# Fitting a minibinder to release factor glutamine methyltransferase

How does a small protein hold on to a surface that is oily in some places and highly charged in others? This site on release factor glutamine methyltransferase mixes hydrophobic side chains with acids, arginines and exposed loop backbone. Any polar group that a binder covers gives up water and needs something in return.

The target: MSHTTVTAHLREAGCVFAEDEARILLEAAQETASSDFADRHAVLGRLLARRVAGEPLEQIVGWVDFAGQRIAVAPGVFVPRQRTTLLAQQSILAVQTAGESARFLEAFCGVGAVATTVSRAFHGTQIHLGDHDETALGAARANVGAQATPHLLDCLVGLPQALTGSFDVISAVPPYVPDSAAQYLPHEAAEYEPATALFGGADGLDLVRRLITESRDWLAPGGVLLIELGSQQQQAATDFAEALGFIGRRTLGEDEQTVVLELRLRD

The starting binder, 80 residues long: MKFISFRYPVKTLEEKKELLRLFAILVVEHRPDYKGDISVSEITSNEDGILKGTVTYTDKDGKEKTYKIGLIQDNLYIKE

Computed backbone of the complex, before any changes:
């Protein structure tokens, strides 16, 4: 199939950037297949069928561009969102402030896009990864490389006792889509990503509140918790954190919808 | 159901609104019943932080069709 033919199929399926995605699928088929034309054509047909069925391009080709880096992505895992580059930026600033040998944890790490970005910026940083999904955690370890210490966690439950009070920076994108917003979520998105990676209860803050509560035992003196969430959610999350002894600061994204909430315990 | 590539750096509110408008037009233009007269409503942010709106067009029978459109966690949607 030609670029023009692939583009037409993608456009018909509703792909906004059909020309660009067609180029990416053609490249992926070429890289996956041998030099045999029939094999490349067969591979391309399978990749195109997956995309037309609604599978995210990044799961199909096995990577996403994130914060200037290619992050490996496996089928069935949460694909890092571009909005999360705000959290990556704030994480870099926090590690820089704490010192480049700081201990950093990405909780709810998925494929570890934020942790990978931090590790590329600071080779001396001790990188810890936490997720309940063993497949995602394996991908995150591979993306970060030699700096990574993976932990199979339920939120923060499962961290070794030796790490108590030791994290200078904890960063996370917990599932924060409210259950009431489920009616707006495309069916195909829910089909190809785990629901546990999306939904955070009635107001979307169930896991955010757990993380805030549990992080009190794991943050070092002067340590910071960084959480991505929605702009309409930030006041409730801040109020909850302040009732638990945190001081909160917020960074609003250029989309006016993404917030990174920065939380530090009062002395 | 349609979606966008997560690799594109669409960052600002106005860029995301324009992406949603383009998505709605694309989906509607490829519907079998499409005749013309596409109109996309004002795109707004609701209390849940979702970008939302509607797209309206005239079908081949001359009837007006309206669909809800939106963007949540960078996932685009269109539905009745």
């Amino acid at each position: 199939m030609s670029h023009t033919t692939v583009t037409a199929h993608l456009r018909e399926a509703g792909c906004v950037f059909a020309e660009d995605e067609a180029r990416i699928l053609l490249e992926a088929a070429q890289e996956t297949a041998s030099s045999d034309f029939a094999d490349r054509h067969a591979v391309l047909g399978r990749l195109l069928a997956r995309r037309v069925a609604g599978e995210p391009l990044e799961q199909i080709v096995g990577w996403v561009d994130f914060a200037g880096q290619r992050i490996a992505v496996a089928p069935g895992v949460f694909v890092p969102r571009q909005r999360t580059t705000l959290l990556a930026q704030q994480s870099i600033l926090a590690v820089q402030t704490a010192g480049e040998s700081a201990r950093f944890l990405e909780a709810f790490c998925g494929v570890g896009a934020v942790a990978t970005t931090v590790s590329r910026a600071f080779h001396g940083t001790q990188i810890h990864l936490g997720d309940h999904d063993e497949t995602a955690l394996g991908a995150a370890r591979a993306n970060v490389g030699a700096q990574a210490t993976p932990h199979l966690l339920d939120c923060l439950v499962g961290l070794p006792q030796a790490l108590t009070g030791s994290f200078d920076v904890i960063s996370a994108v917990p599932p924060y889509v409210p259950d009431s917003a489920a009616q707006y979520l495309p069916h195909e998105a829910a089909e190809y990503e785990p629901a546990t990676a999306l939904f955070g209860g009635a107001d979307g803050l169930d896991l955010v509140r757990r993380l805030i509560t549990e992080s009190r035992d794991w943050l070092a003196p002067g340590g910071v918790l960084l959480i991505e969430l929605g702009s309409q959610q930030q006041q409730a999350a801040t109020d909850f954190a302040e009732a638990l002894g945190f001081i909160g600061r917020r960074t609003l994204g250029e989309d006016e919808q993404t917030v990174v909430l920065e939380l530090r315990l009062r002395d | 159901m349609k979606f966008i590539s997560f690799r594109y750096p669409v960052k600002t509110l106005e860029e995301k609104k324009e992406l949603l408008r383009l998505f709605a037009i694309l989906v509607v233009e490829h519907r079998p019943d499409y005749k013309g007269d596409i109109s996309v409503s004002e795109i707004t942010s609701n209390e849940d932080g979702i970008l939302k709106g509607t797209v309206t067009y005239t079908d081949k029978d001359g009837k007006e069709k309206t669909y809800k459109i939106g963007l949540i966690q960078d996932n685009l949607y269109i539905k009745e």

All structures and outcomes here come from a prediction model, so real binding may differ. Each candidate makes one replacement in the baseline, the best design up to that point.

## 1. K2L

Leucine in place of K2, in the binder's first strand, leaves the score about level. The lysine only grazes target A13 and G14, whereas leucine rests against G14. Binder F3 gains a backbone hydrogen bond to target G14, but binder H30 loses target R11, so gains and losses may cancel. The baseline stays.

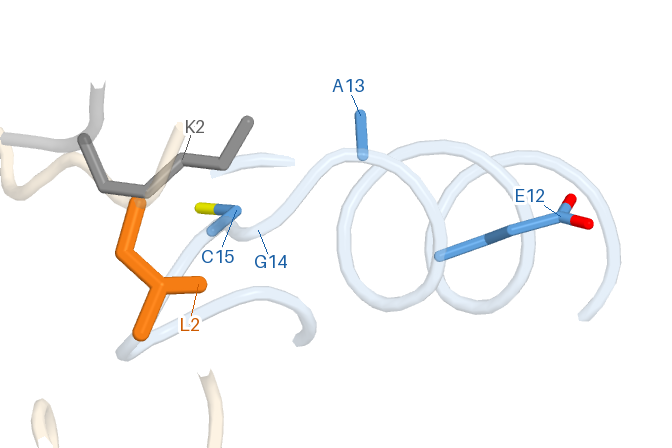
K2L beside target E12 through C15, with the old side chain gray, the new one orange and target residues blue. Each close-up shows one of several predicted models, with close polar atoms joined by dashes; the discussion ignores those that don't recur across predictions.

## 2. G49D

G49D, in the third strand, is superior by the score. Glycine offers only a backbone hydrogen bond to target Q257. Aspartate keeps it, nestles against target G230, S231, Q232 and Q257, and hydrogen bonds to S231 and the backbone of S231 and Q232. A carboxylate is a good acceptor for hydroxyl and backbone NH groups, which probably explains the gain. D49 joins the baseline.

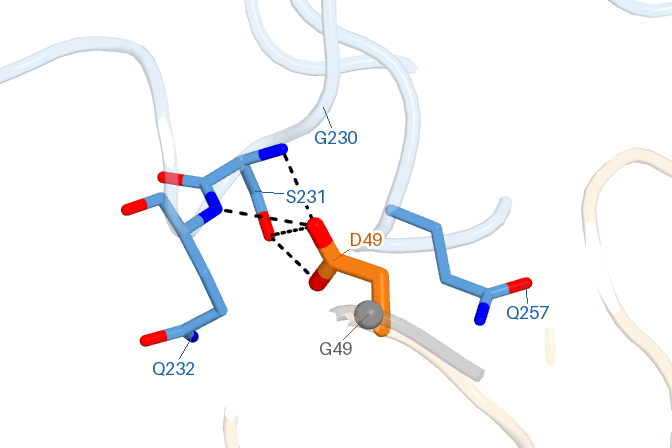
G49D with target G230, S231, Q232 and Q257.

## 3. K2I

With isoleucine at binder position 2, the candidate is inferior by the score. Lysine's faint contacts with target A13 and E188 give way to packing against G14. Despite some new contacts nearby, binder F3 loses target V52, and binder I4 loses its backbone hydrogen bond to target E188. The cost may lie in how the strand resettles.

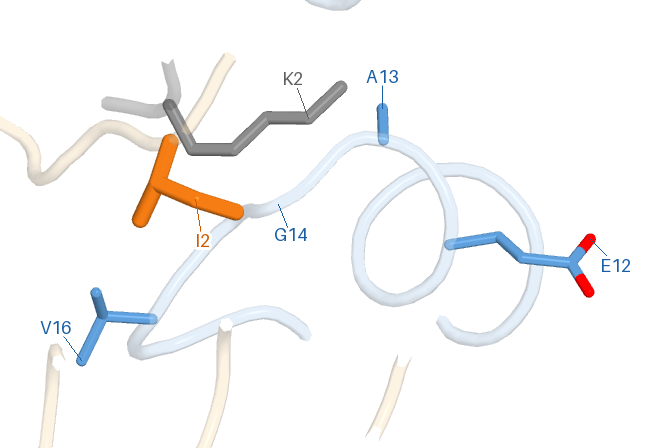
K2I with target E12, A13, G14 and V16.

## 4. S5R

The score is essentially unchanged by S5R, farther along the first strand. Serine hardly reaches the target, while arginine forms salt bridges with target E58, E188 and E193. It also sits near the positive target R81, and the binder shifts, giving its F3 different partners. Repulsion and rearrangement may offset the new bridges. S5 is retained.

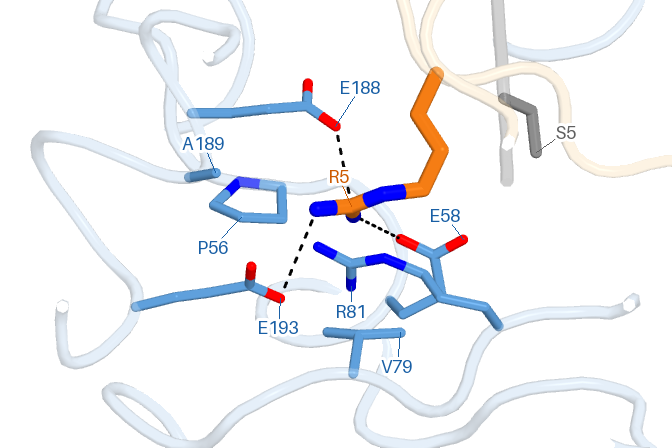
S5R, with the old binder laid onto the new pose, among target residues including E58, R81, E188 and E193.

## 5. L13D

L13D, in the binder's first helix, proves inferior by the score. Like leucine, aspartate makes a backbone hydrogen bond with target E254 and lies against D255 and E256. However, it brings negative charge close to E256. Repulsion from this acidic loop is a likely cause, though binder F3 loses contacts too.

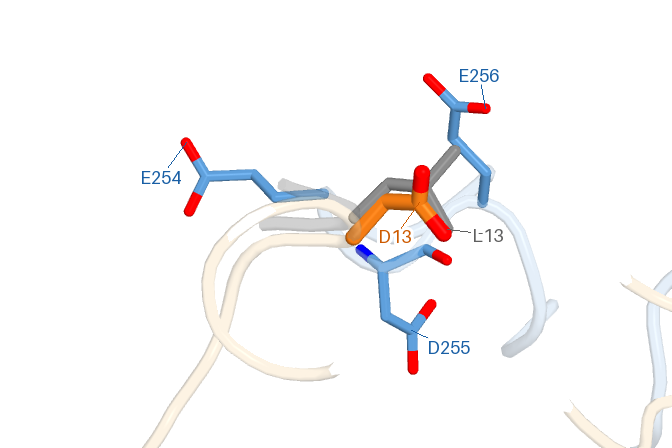
L13D next to target E254, D255 and E256.

## 6. K2A

Trimming binder K2 to alanine gives a candidate that is inferior by the score. Alanine settles against target G14, and as with isoleucine, binder F3 and I4 lose their links to target V52 and E188. Leucine, tolerated on the earlier baseline, reaches G14 too, so that contact alone appears to buy little.

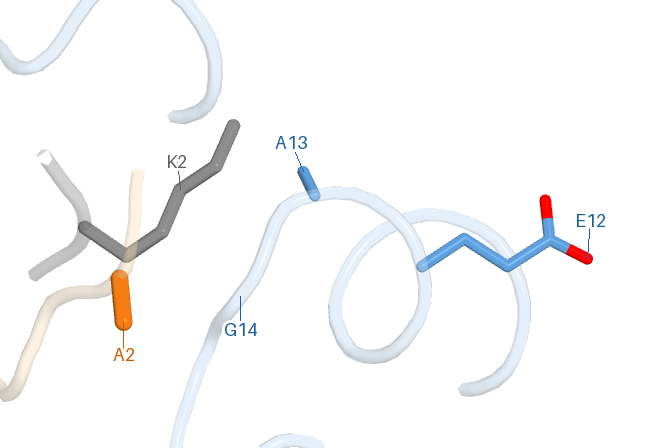
K2A near target E12, A13 and G14.

## 7. L51R

By the score, L51R in the third strand is inferior. Leucine leans on target Q257, while arginine finds no stable partner on the target. Binder K16 gains a hydrogen bond to Q257, but this apparently cannot repay the contacts lost here and elsewhere.

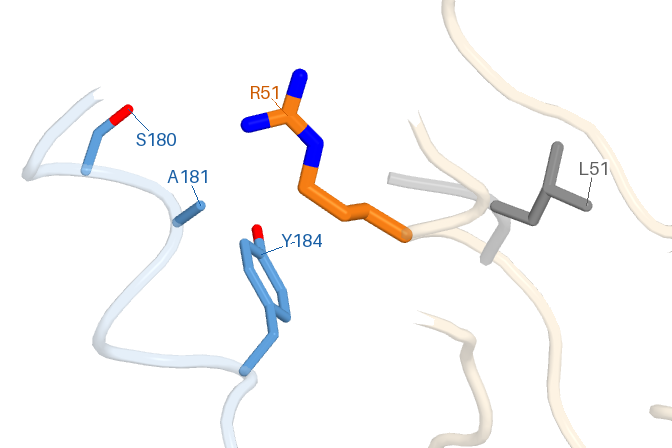
L51R, with the old binder overlaid on the new pose, alongside target S180, A181 and Y184.

## 8. L51K

Lysine at the same position is also inferior by the score. It preserves leucine's contact with target Q257, so losing that contact cannot explain both results. Here binder D49 also loses its hydrogen bond to the backbone of target S231. Perhaps a compact hydrophobic residue seats this strand better than either long, charged one. L51 remains.

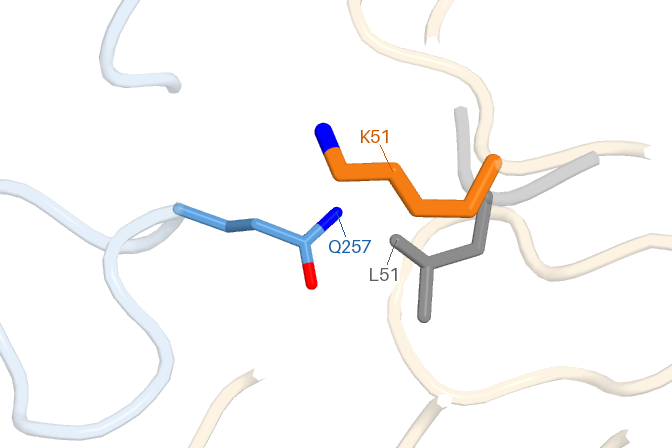
L51K and target Q257.

## 9. L13F

L13F roughly ties with the baseline by the score. Phenylalanine reproduces leucine's backbone hydrogen bond with target E254 and its packing against D255 and E256. The acidic loop seems to have room for a ring without rewarding the extra hydrophobic surface. The replacement is not kept.

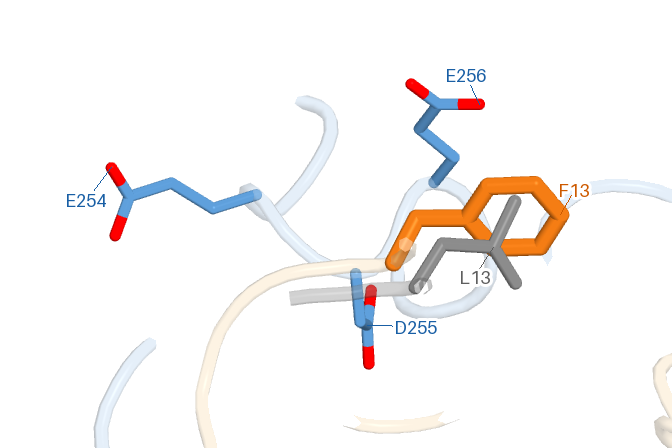
L13F beside target E254, D255 and E256.

## 10. L26Y

Replacing L26 with tyrosine, later in the first helix, is inferior by the score. Leucine touches target R11 and V16. Tyrosine touches R11 and G14 and adds a hydrogen bond to the R11 backbone, while binder H30 loses its contact with that arginine. The new bond may be worth less than the hydrophobic fit against target V16.

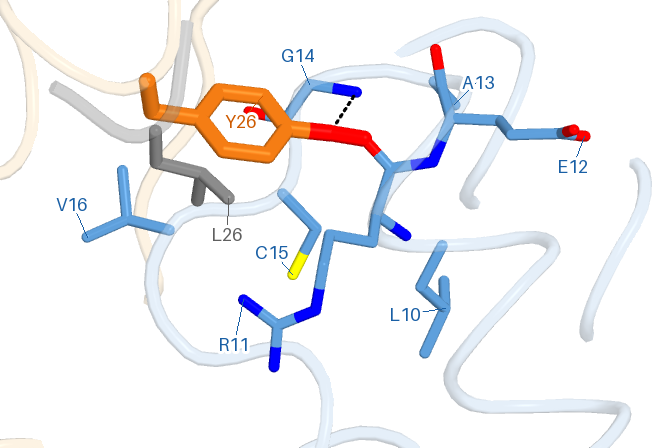
L26Y along the target stretch from L10 to V16.

## 11. R7N

R7N, in the loop after the first strand, comes out superior by the score. Arginine contacts target I24 and forms a salt bridge with D65. Asparagine instead lies against target R81 and hydrogen bonds to the backbone of P80 and Q82. Its short amide can both donate and accept, and may anchor the loop better than a flexible salt bridge. Binder F3 also moves onto target G54, P186 and A189, which could contribute. N7 is carried forward.

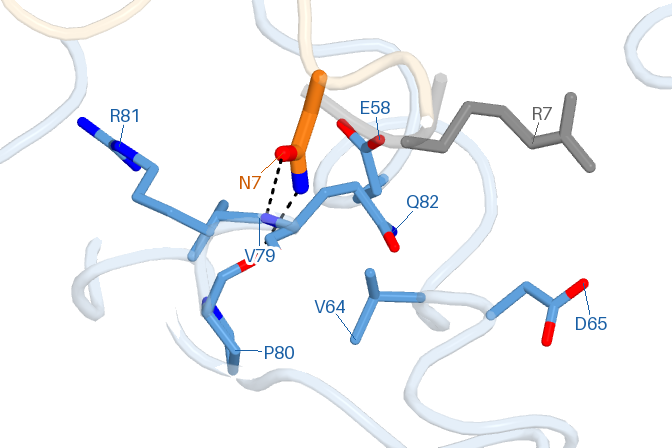
R7N among target residues including D65, P80, R81 and Q82.

## 12. K11L

Leucine for K11, just before the first helix, is superior by the score. Lysine rests on target E254 and shares a backbone hydrogen bond with D255, whereas leucine merely brushes D255. Binder V10 gains target Q82, but other packing disappears, and the contacts do not explain the result. The baseline now includes L11.

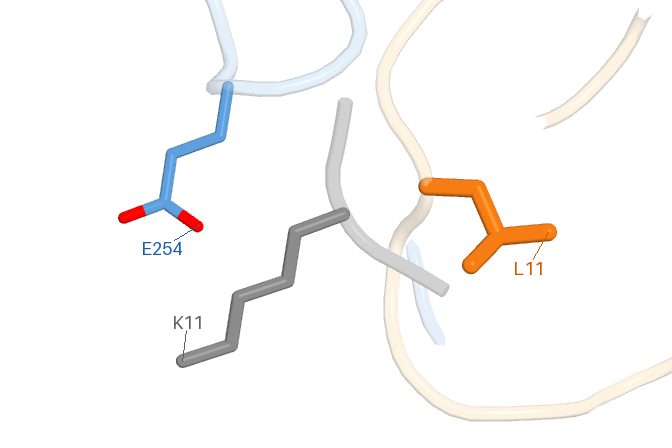
K11L near target E254.

## 13. F23T

The first-helix replacement F23T is inferior by the score. Both side chains touch target G14, but binder F3 loses target E188 and binder I4 loses target C15. Threonine is smaller and, being branched near the backbone, less suited to helices, so it may support the binder's fold less well.

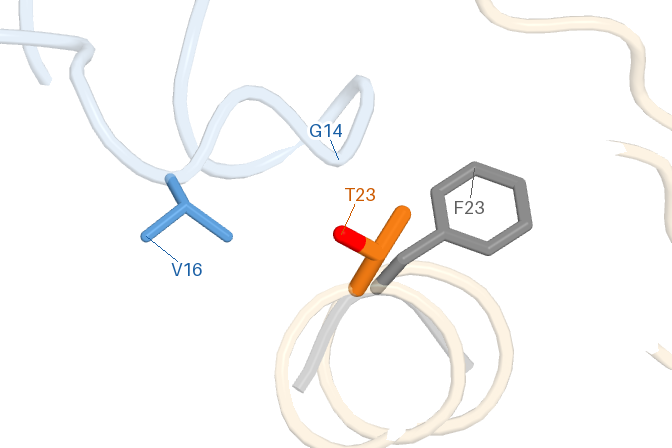
F23T with target G14 and V16.

## 14. L13R

Arginine at binder position 13 makes this candidate superior by the score. In this baseline leucine sits against target Q257, while arginine only skims Q232, D255 and Q257. Binder L11 gains a backbone hydrogen bond to Q257. Arginine forms no salt bridge, but a diffuse attraction to the acidic loop would fit the earlier results, with aspartate inferior and phenylalanine level. R13 enters the baseline.

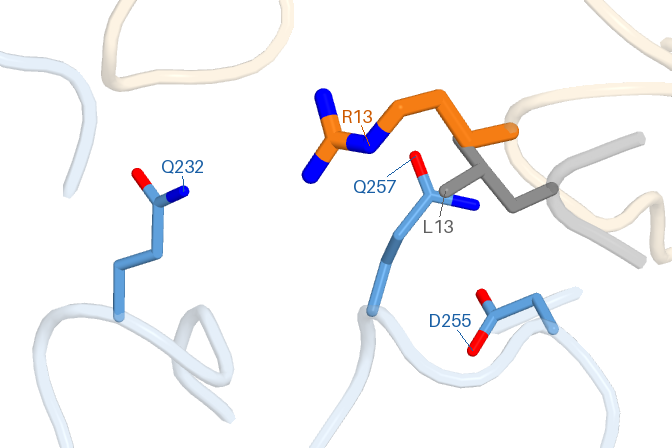
L13R with target Q232, D255 and Q257.

## 15. K52E

K52E reverses a charge in the third strand and is inferior by the score. Lysine and glutamate both lie against target Y184, so the contacts offer no explanation. Added negative charge may be unwelcome near an acid-rich target. K52 stays.

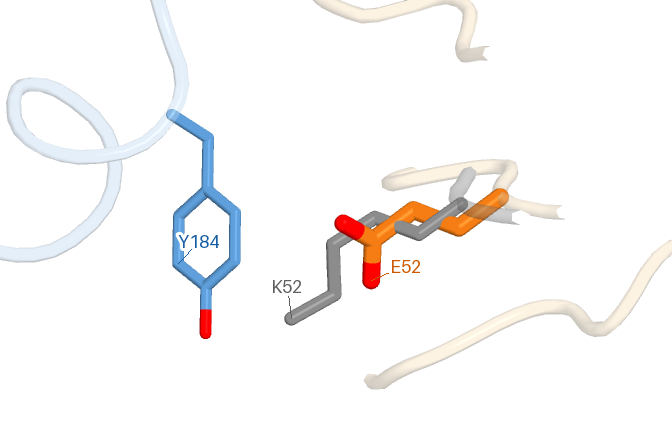
K52E beside target Y184.

## What this target wants

The best design in the series combines G49D, R7N, K11L and L13R. It is far superior to the start by the score, and its interface is predicted with confidence.

Its sequence: MKFISFNYPVLTREEKKELLRLFAILVVEHRPDYKGDISVSEITSNEDDILKGTVTYTDKDGKEKTYKIGLIQDNLYIKE

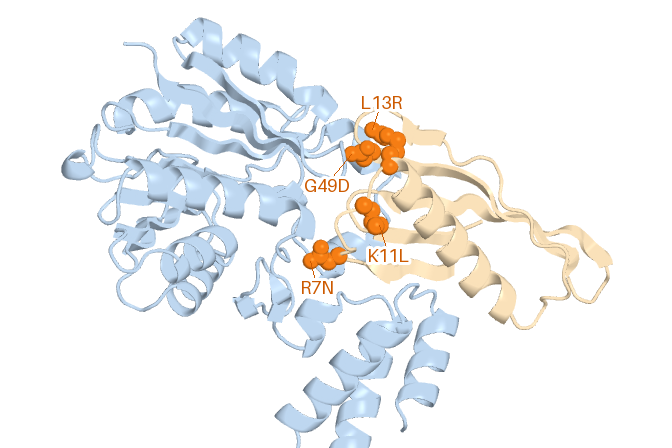
The whole final complex, with the target pale blue, the binder pale orange and side chains that differ from the start as orange spheres.

In the model, hydrophobic residues carry much of the interface. Binder F3 lies against target P186, A189 and Y192. Binder L19, L22 and L26 gather around target V16, while binder I50 and I72 cover target A181 and Y184. Binder D74 adds salt bridges to target R81 and R83. Of these binder positions, only 26 is varied here.

The predictions favor short polar side chains where target backbone is available: asparagine at binder position 7 and aspartate at 49, although the contacts D49 first makes are not evident in the final complex. Near the target's acidic loop, they favor arginine at binder position 13 and, for unclear reasons, leucine at 11.

They also favor keeping binder F23, L26, L51 and K52. The choices to avoid, by the score, are acids at 13 or 52, long basic residues at 51, threonine at 23, tyrosine at 26, and isoleucine or alanine at 2. Extra salt bridges or hydrogen bonds do not by themselves promise better predicted binding, so each replacement is best judged together with what its neighbors gain and lose.